A nanobody against a HIRAN domain protein, swap by swap

The starting design is a nanobody that lies across a helix and the neighbouring loops and strands of its target, a HIRAN domain-containing protein from Flavobacteriales.

Target sequence: MRKYNLYNPINQPISQPLPKLGILTHVEELTRYDLIYVAHKMQNGVELSLKRDESRSWDENALAIHYKGFKIGYVSKRTSEMVRKLLDKGKEIKATVKSLSKNKFLPTQEMDIQIYVM

Starting nanobody: QVQLVESGGGLVQAGGSLRLSCAASGSTSSIAGNGWYRQAPGKERELVAAIIIESGYTYYADSVKGRFTISRDNAKNTVYLQMNSLKPEDTAVYYCAAYDSAIDTKYWGQGTQVTVSS

Here is the predicted structure of the unmutated complex.
Amino acid sequence: MRKYNLYNPINQPISQPLPKLGILTHVEELTRYDLIYVAHKMQNGVELSLKRDESRSWDENALAIHYKGFKIGYVSKRTSEMVRKLLDKGKEIKATVKSLSKNKFLPTQEMDIQIYVM
Amino acid sequence: QVQLVESGGGLVQAGGSLRLSCAASGSTSSIAGNGWYRQAPGKERELVAAIIIESGYTYYADSVKGRFTISRDNAKNTVYLQMNSLKPEDTAVYYCAAYDSAIDTKYWGQGTQVTVSS
Repeated sequence: MRKYNLYNPINQPISQPLPKLGILTHVEELTRYDLIYVAHKMQNGVELSLKRDESRSWDENALAIHYKGFKIGYVSKRTSEMVRKLLDKGKEIKATVKSLSKNKFLPTQEMDIQIYVM
Repeated sequence: QVQLVESGGGLVQAGGSLRLSCAASGSTSSIAGNGWYRQAPGKERELVAAIIIESGYTYYADSVKGRFTISRDNAKNTVYLQMNSLKPEDTAVYYCAAYDSAIDTKYWGQGTQVTVSS
């Protein structure tokens, strides 16, 4: 950038490692849960949480995707198997909204998220 | 701080109709939306229909579109689910939910059983 910076950096954060580039995956079952309440808050970069979901007897590795207390879907079975192994090894995992799509007749119909290993 | 009471469930023959009601009481001023969910034996709880109070926007699961109608009487703090052309696969416990936009949480009712016989 060719412009002068005038801000004072005295209150600098300490150096933090950049997150590794993560896994891009589609949100499964996106419209079945709570998205309608929070769809207006969803955009690229919004932080999501991945929670183990022991209620699915057919998928022991199930990871539910949440925005705060709102369930918005699941990580795909293949991706959740991989991510659960990382979580079980104590890796720090972060997830964010990567992209959203709508058609002109309905609100958000598809969402991709990015899962970062820290 | 918010109590939800469902009513209107019961036994009905296939092709018949039921109207569910959900009355809210307590600290309702920050309730911004309502949903009807259902849970059949051995299945997860799923969103059936929802309404956003301010905009009037509604959502319906594909399995109920054209058969179910959600509506709300704002003066009574009551949300309804009109269920027409009922099928045996609609058999479930139906739960009302209210979205509290001030704290980004949901309140749940106790559930009402709907049983559709063939």

Residues are numbered sequentially along each chain, not by an antibody scheme, and both chains happen to have a Tyr37. The target's Tyr37, on the helix, meets the binder's Gly35, Tyr37, Ile52, Tyr99 and Lys106. Beside it, target Ile36 rests against CDR2. The binder's framework residues Glu44, Glu46 and Leu47 engage the target loop carrying Arg32 and Tyr33, while CDR3 reaches target Asp34, Lys41, Lys68 and Phe70. All structures and effects described here come from computation, not from experiment.

The first step makes two swaps in CDR3, Asp104Tyr and Thr105Ala. Asp104 forms salt bridges with target Lys41 and Lys68, and Thr105 just grazes target Phe70. The modelled interface deteriorates, so the starting design stays. The variant has no reliable placement on the target. Removing a negative charge from between two lysines is a plausible cause, but either swap could be responsible.

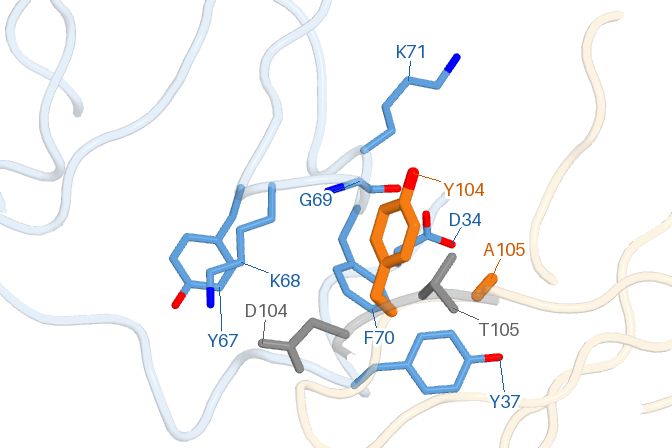
Asp104Tyr and Thr105Ala are laid onto the earlier pose, with old side chains in gray, new ones in orange and target residues, including Lys68 and Phe70, in blue. Only one of the repeated predictions is pictured each time, with dashes for its possible hydrogen bonds; the description keeps to bonds found in a majority of the models.

Next, Thr105Val alone alters that light contact with target Phe70. The variant is expected to be a weaker binder and is dropped. Its pose is uncertain. Valine has nearly the shape of threonine, with a methyl in place of the hydroxyl, so polarity may matter at this position.

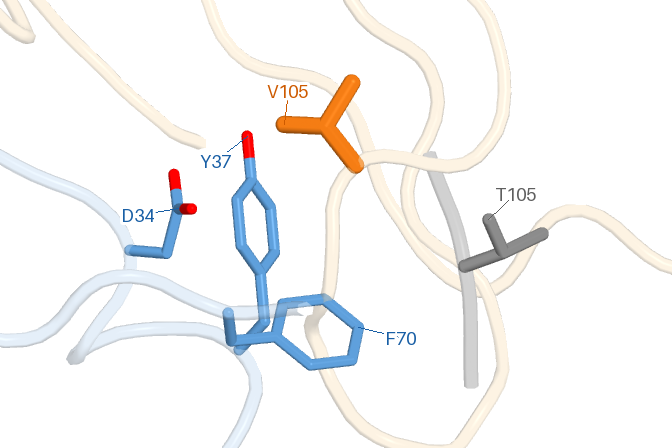
Thr105Val is overlaid on the earlier pose, near target Asp34, Tyr37 and Phe70.

The third step pairs Tyr99Phe with Thr105Asp in CDR3. Tyr99 lies against target Tyr37 and Phe70, and Thr105 skims the latter. Predicted binding is about the same, and neither swap is kept. Phe99 holds both aromatic contacts, Asp105 rests on target Gly69, and the binder's Asp104 and Lys106 gain hydrogen bonds to that glycine's backbone. The Tyr99 hydroxyl looks dispensable, although the two swaps could be offsetting each other.

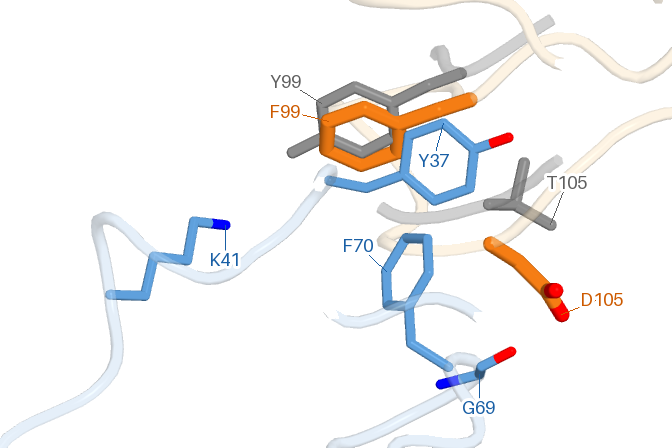
Tyr99Phe and Thr105Asp appear with target Tyr37, Gly69 and Phe70.

Gly35Leu in CDR1 then comes with Tyr57Val in CDR2. The Gly35 backbone hydrogen-bonds to target Tyr37, and Tyr57 brushes target Ile36. The result is expected to be a weaker binder and is set aside. No dependable pose emerges. A leucine may crowd the target tyrosine where glycine leaves room, though losing the Tyr57 ring could also contribute.

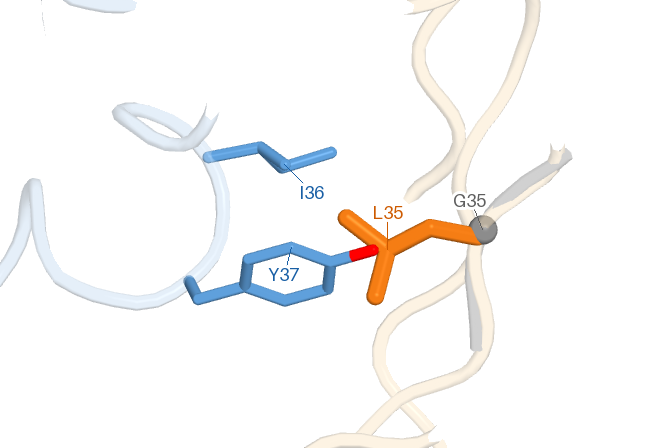
Gly35Leu is laid onto the earlier pose beside target Ile36 and Tyr37.

The fifth step combines Gly35Tyr and Tyr99Arg, replacing the glycine that bonds to target Tyr37 and the ring that lies on target Tyr37 and Phe70. The modelled interface deteriorates, and the starting design remains the best design so far. With the pose unsettled, the cause is a guess: bulk at position 35, or a positive charge brought near target Lys41.

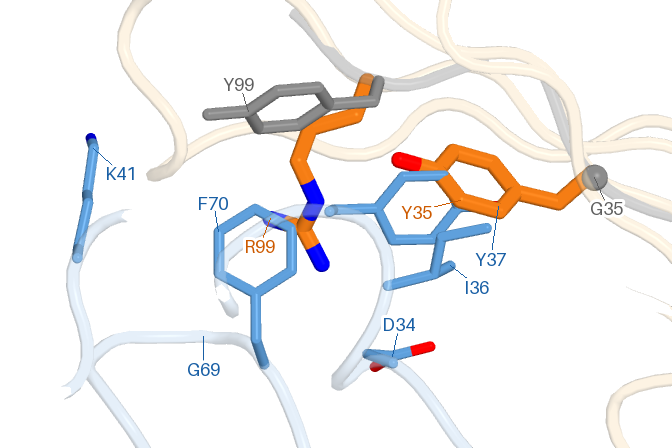
Gly35Tyr and Tyr99Arg are superimposed on the earlier pose, with target Tyr37, Lys41 and Phe70.

At the base of CDR3, Ala97Leu replaces a methyl group that only just reaches target Tyr37. The modelled interface improves greatly, making this the best design so far. Leu97 now packs against that tyrosine. The binder's Tyr37 and Lys106 gain hydrogen bonds to the backbones of target Tyr33 and Gly69, respectively, while target Tyr37 loses its bond to Gly35 and its packing with Lys106. Leucine probably fills a gap beside the ring and buries more nonpolar surface.

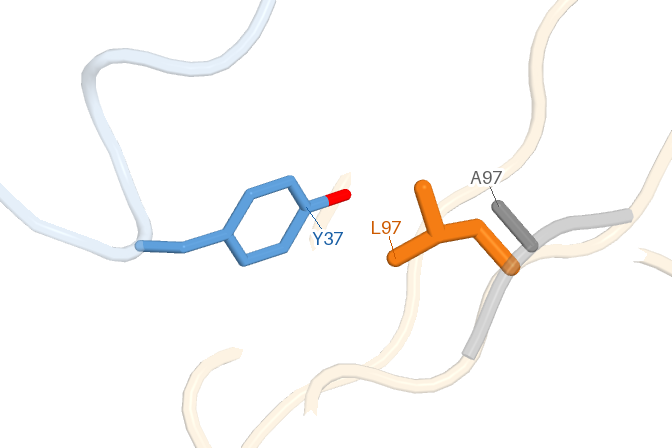
Ala97Leu is shown next to target Tyr37.

On the Leu97 design, Tyr99Ile exchanges the ring lying against target Tyr37 and Phe70 for a branched aliphatic side chain. A weaker binder is expected, so Tyr99 stays. Isoleucine still touches both partners, although the binder's Tyr59 loses its packing on target Thr31. The local contacts do not explain the decline. Since phenylalanine was tolerated earlier, a flat ring may simply fit these aromatic neighbours better.

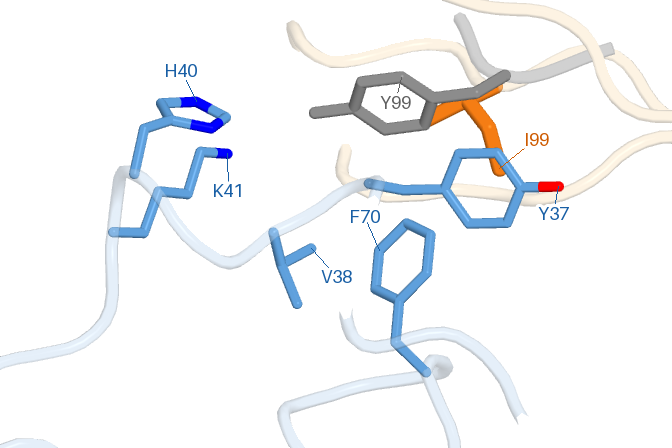
Tyr99Ile sits among target Tyr37, His40, Lys41 and Phe70.

The eighth step is Lys106Arg in CDR3. The lysine forms a salt bridge with target Asp34, lies along target Phe70 and hydrogen-bonds to the backbone of target Gly69. The modelled interface deteriorates sharply, and the swap is discarded. The variant cannot be placed with confidence. Arginine keeps the charge, so its longer reach and broad guanidinium group may be what fits poorly.

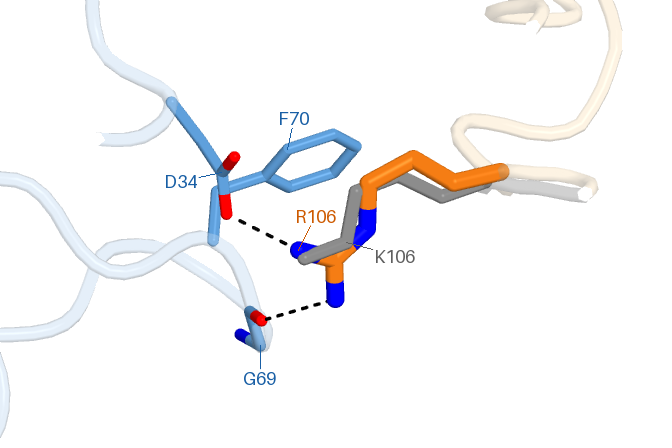
Lys106Arg is drawn with target Asp34, Gly69 and Phe70.

Asn34Tyr in CDR1 and Ala50Leu in CDR2 follow together. Asn34 lightly touches target Tyr37, and Ala50 sits against target Ile36 and Tyr37. This variant is expected to be a much weaker binder and is not kept. It has no trustworthy pose. Both swaps add bulk next to the target helix, and either might keep it from seating.

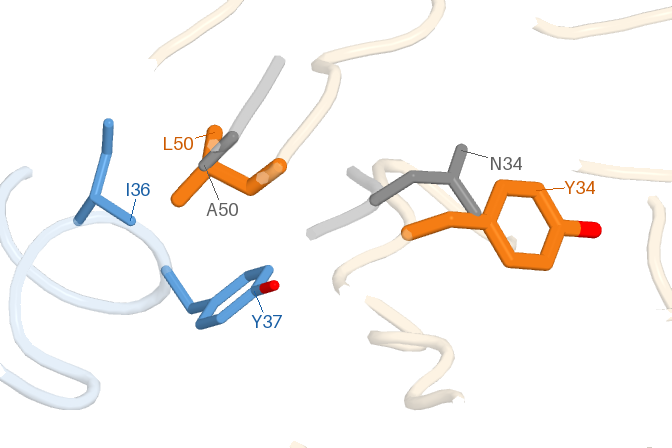
Asn34Tyr and Ala50Leu appear beside target Ile36 and Tyr37.

The tenth step joins Gly35Ile to Thr105Val. In the best design so far, Gly35 only grazes target Tyr37, as Thr105 does target Phe70. The modelled interface deteriorates badly, and both swaps are dropped. The pose is again uncertain. Thr105Val was unfavorable alone in the starting design, so crowding by isoleucine need not be the whole explanation.

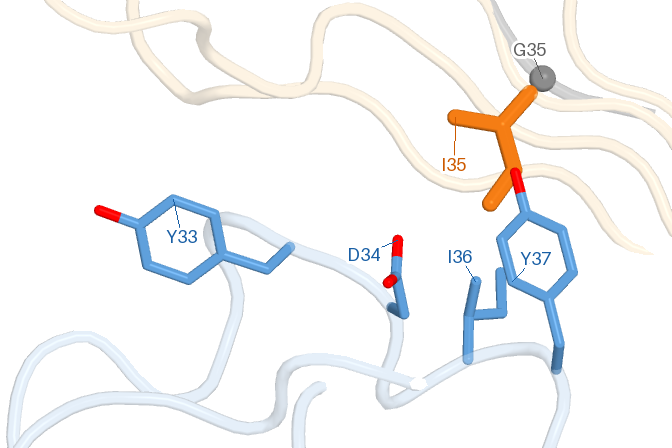
Gly35Ile is overlaid on the earlier pose, with target Tyr33, Asp34, Ile36 and Tyr37.

Lys106Asn puts a short, neutral amide in place of the lysine that links target Asp34, Gly69 and Phe70. A far weaker binder is expected, and lysine is retained. No reliable pose is found, but asparagine cannot form the salt bridge. Taken with the arginine result, this suggests that the site needs both the charge and the shape of lysine.

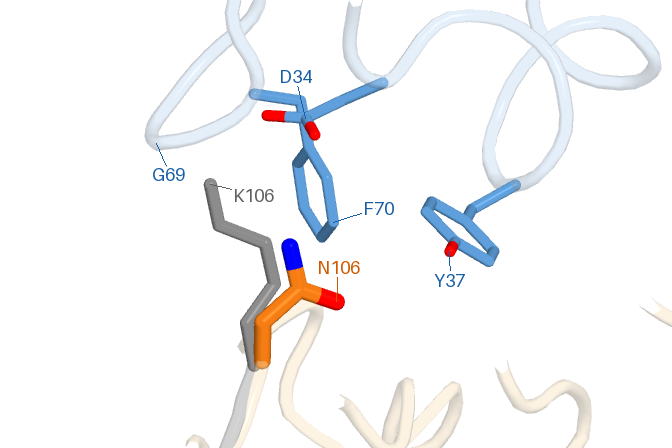
Lys106Asn is laid onto the earlier pose near target Asp34, Gly69 and Phe70.

The twelfth step makes Tyr59Asp in CDR2 and Ser101Leu in CDR3. Tyr59 rests on target Thr31 and Ile36 and hydrogen-bonds to the Thr31 backbone, while Ser101 skims target Lys41. The modelled interface deteriorates, so neither swap carries forward. Asp59 scarcely reaches Ile36, and Leu101 finds no lasting partner. Target Tyr37 gains backbone bonds from the binder's Asn34 and Gly35 but loses other contacts. Losing the ring at 59 is a likely cost, though this pair does not isolate it.

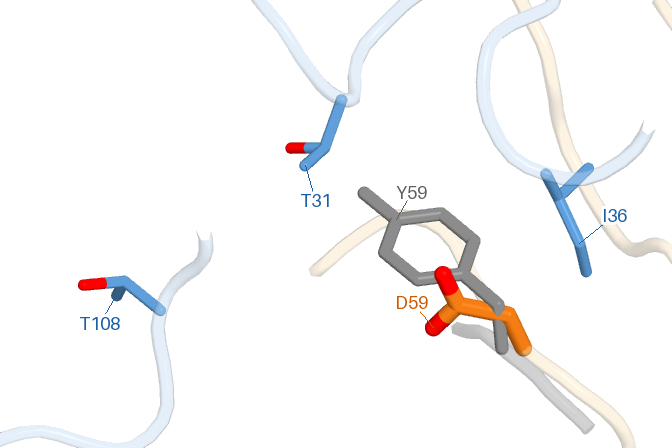
Tyr59Asp is shown with target Thr31, Ile36 and Thr108.

Tyr59Phe removes only the hydroxyl from the same residue, which bonds to target Thr31 and leans on Ile36. The variant is expected to be a stronger binder and becomes the best design so far. Phe59 gives up the hydrogen bond but packs against both residues. Elsewhere, the binder's Tyr37 settles against target Tyr33, and its Glu44 gains a salt bridge with target Arg32 and packing with Arg56. The ring seems to be the useful part, and shedding the hydroxyl may let the nearby framework sit closer.

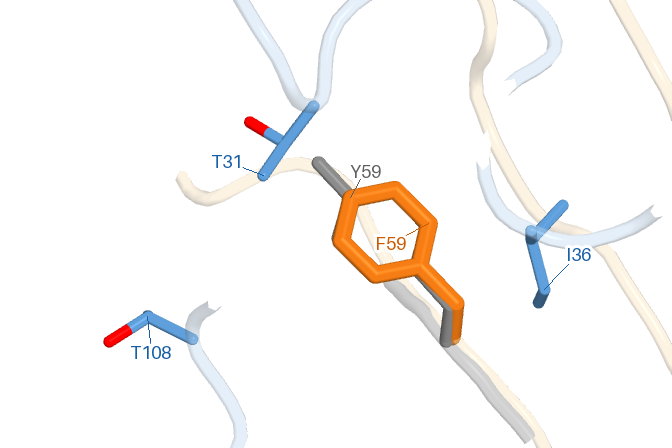
Tyr59Phe appears alongside target Thr31, Ile36 and Thr108.

With Phe59 in place, Leu97Thr puts a smaller, polar side chain where leucine presses on target Tyr37. The modelled interface deteriorates steeply, so Leu97 stays. Thr97 hydrogen-bonds to the tyrosine, but the Glu44 bridge to target Arg32 and the Lys106 bond to target Gly69 are among the contacts lost. As the comparison with alanine also suggests, nonpolar bulk appears to count here, and a hydrogen bond is a poor substitute.

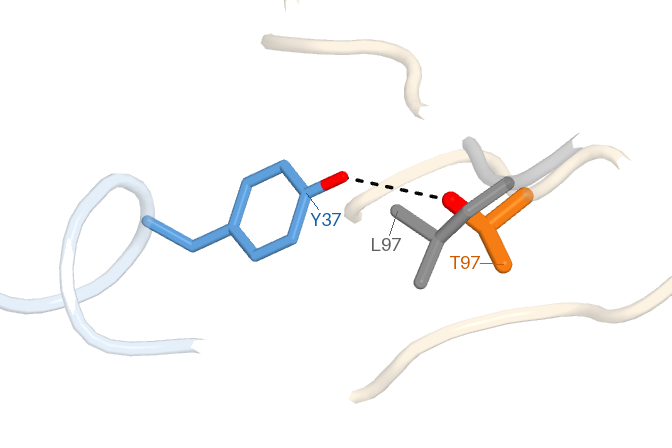
Leu97Thr is drawn beside target Tyr37.

The fifteenth step combines Ala50Gly and Asp104Glu. Ala50 lies against target Ile36 and Tyr37, while Asp104 bridges target Lys41 and Lys68 and touches Phe70. The modelled interface improves, and both swaps join the best design so far. Glu104 keeps both salt bridges and packs along Lys68. Gly50 hardly touches the helix, and Phe59 leaves target Ile36. Target Tyr37 trades its hydrogen bond with the binder's Tyr37 for bonds to the Asn34 and Gly35 backbone. Extra room at 50 or longer reach at 104 could explain the gain, but the two cannot be separated.

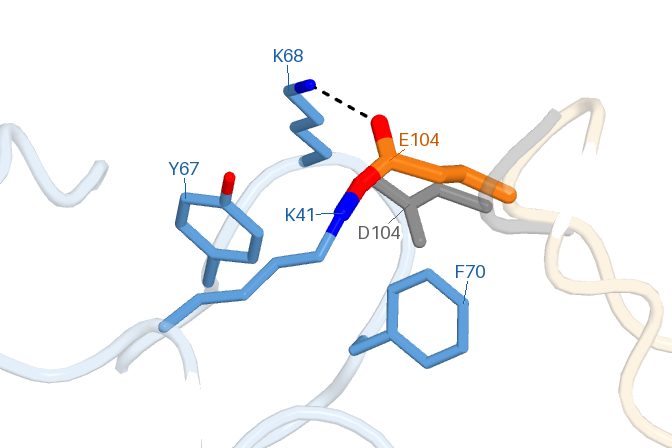
Asp104Glu is shown with target Lys41, Tyr67, Lys68 and Phe70.

Gly35Leu and Leu97Phe then enlarge two neighbours of target Tyr37, one bonding to it through the backbone and the other packing against it. The variant is expected to be a much weaker binder and is set aside. Its placement is unreliable. The space around the tyrosine is probably overfilled by one or both side chains.

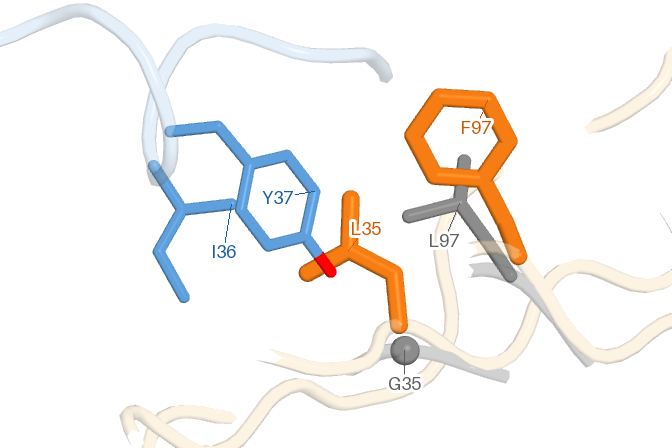
Gly35Leu and Leu97Phe are superimposed on the earlier pose, with target Ile36 and Tyr37.

Gly35Pro, made alone, changes the same glycine, whose backbone bonds to target Tyr37. The modelled interface deteriorates severely, and glycine is kept. There is no dependable pose to inspect. Proline adds bulk, lacks a backbone NH and restricts the chain's geometry, any of which could disturb the contact or the nanobody's own fold.

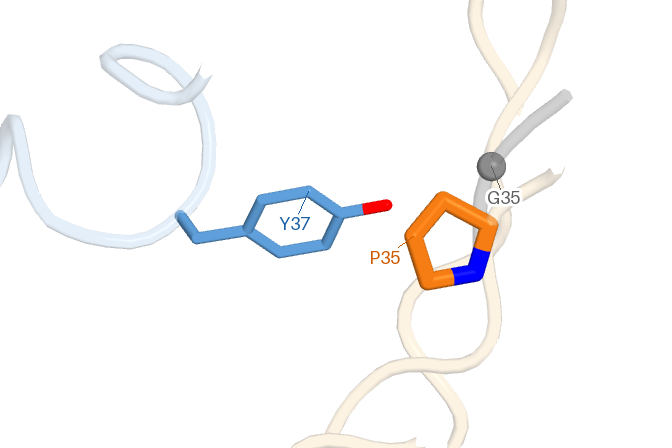
Gly35Pro appears next to target Tyr37.

The best design overall comes from the fifteenth step and carries Ala50Gly, Tyr59Phe, Ala97Leu and Asp104Glu. Its interface is predicted with confidence, and it is expected to be a far stronger binder than the starting design.

Final nanobody: QVQLVESGGGLVQAGGSLRLSCAASGSTSSIAGNGWYRQAPGKERELVAGIIIESGYTFYADSVKGRFTISRDNAKNTVYLQMNSLKPEDTAVYYCLAYDSAIETKYWGQGTQVTVSS

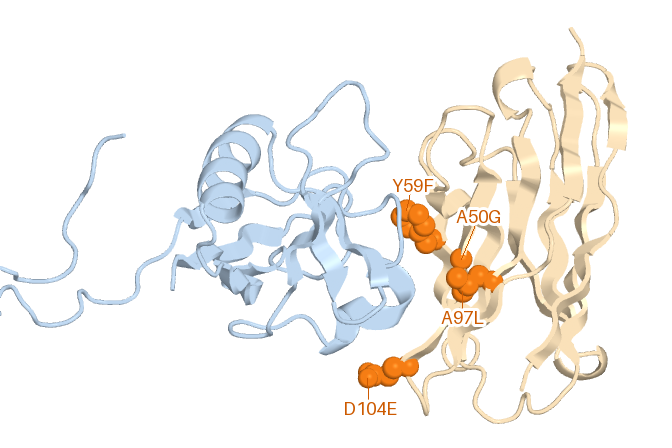
The whole final complex shows the target in pale blue and the binder in pale orange, with side chains that differ from the start as orange spheres.

The predictions favor a binder that fits closely around target Tyr37, with leucine at 97, an aromatic ring at 99 and room left at 35 and 50. Every variant replacing Gly35 fares worse, though only proline is tested alone. At 59, near target Thr31, phenylalanine is preferred to tyrosine. Around this core, they favor an acidic residue at 104 for target Lys41 and Lys68, lysine at 106 for target Asp34 and Gly69, and probably a polar residue at 105. The binder's Tyr37, Glu44, Glu46 and Leu47 hold the target loop from Arg32 to Asp34, and its Ile52 covers the helix, but none of these is varied.

The changes to avoid, by the same predictions, are added bulk at 35 or jointly at 34 and 50, a small or polar residue at 97, loss of the rings at 59 and 99, and replacement of Lys106, even by arginine.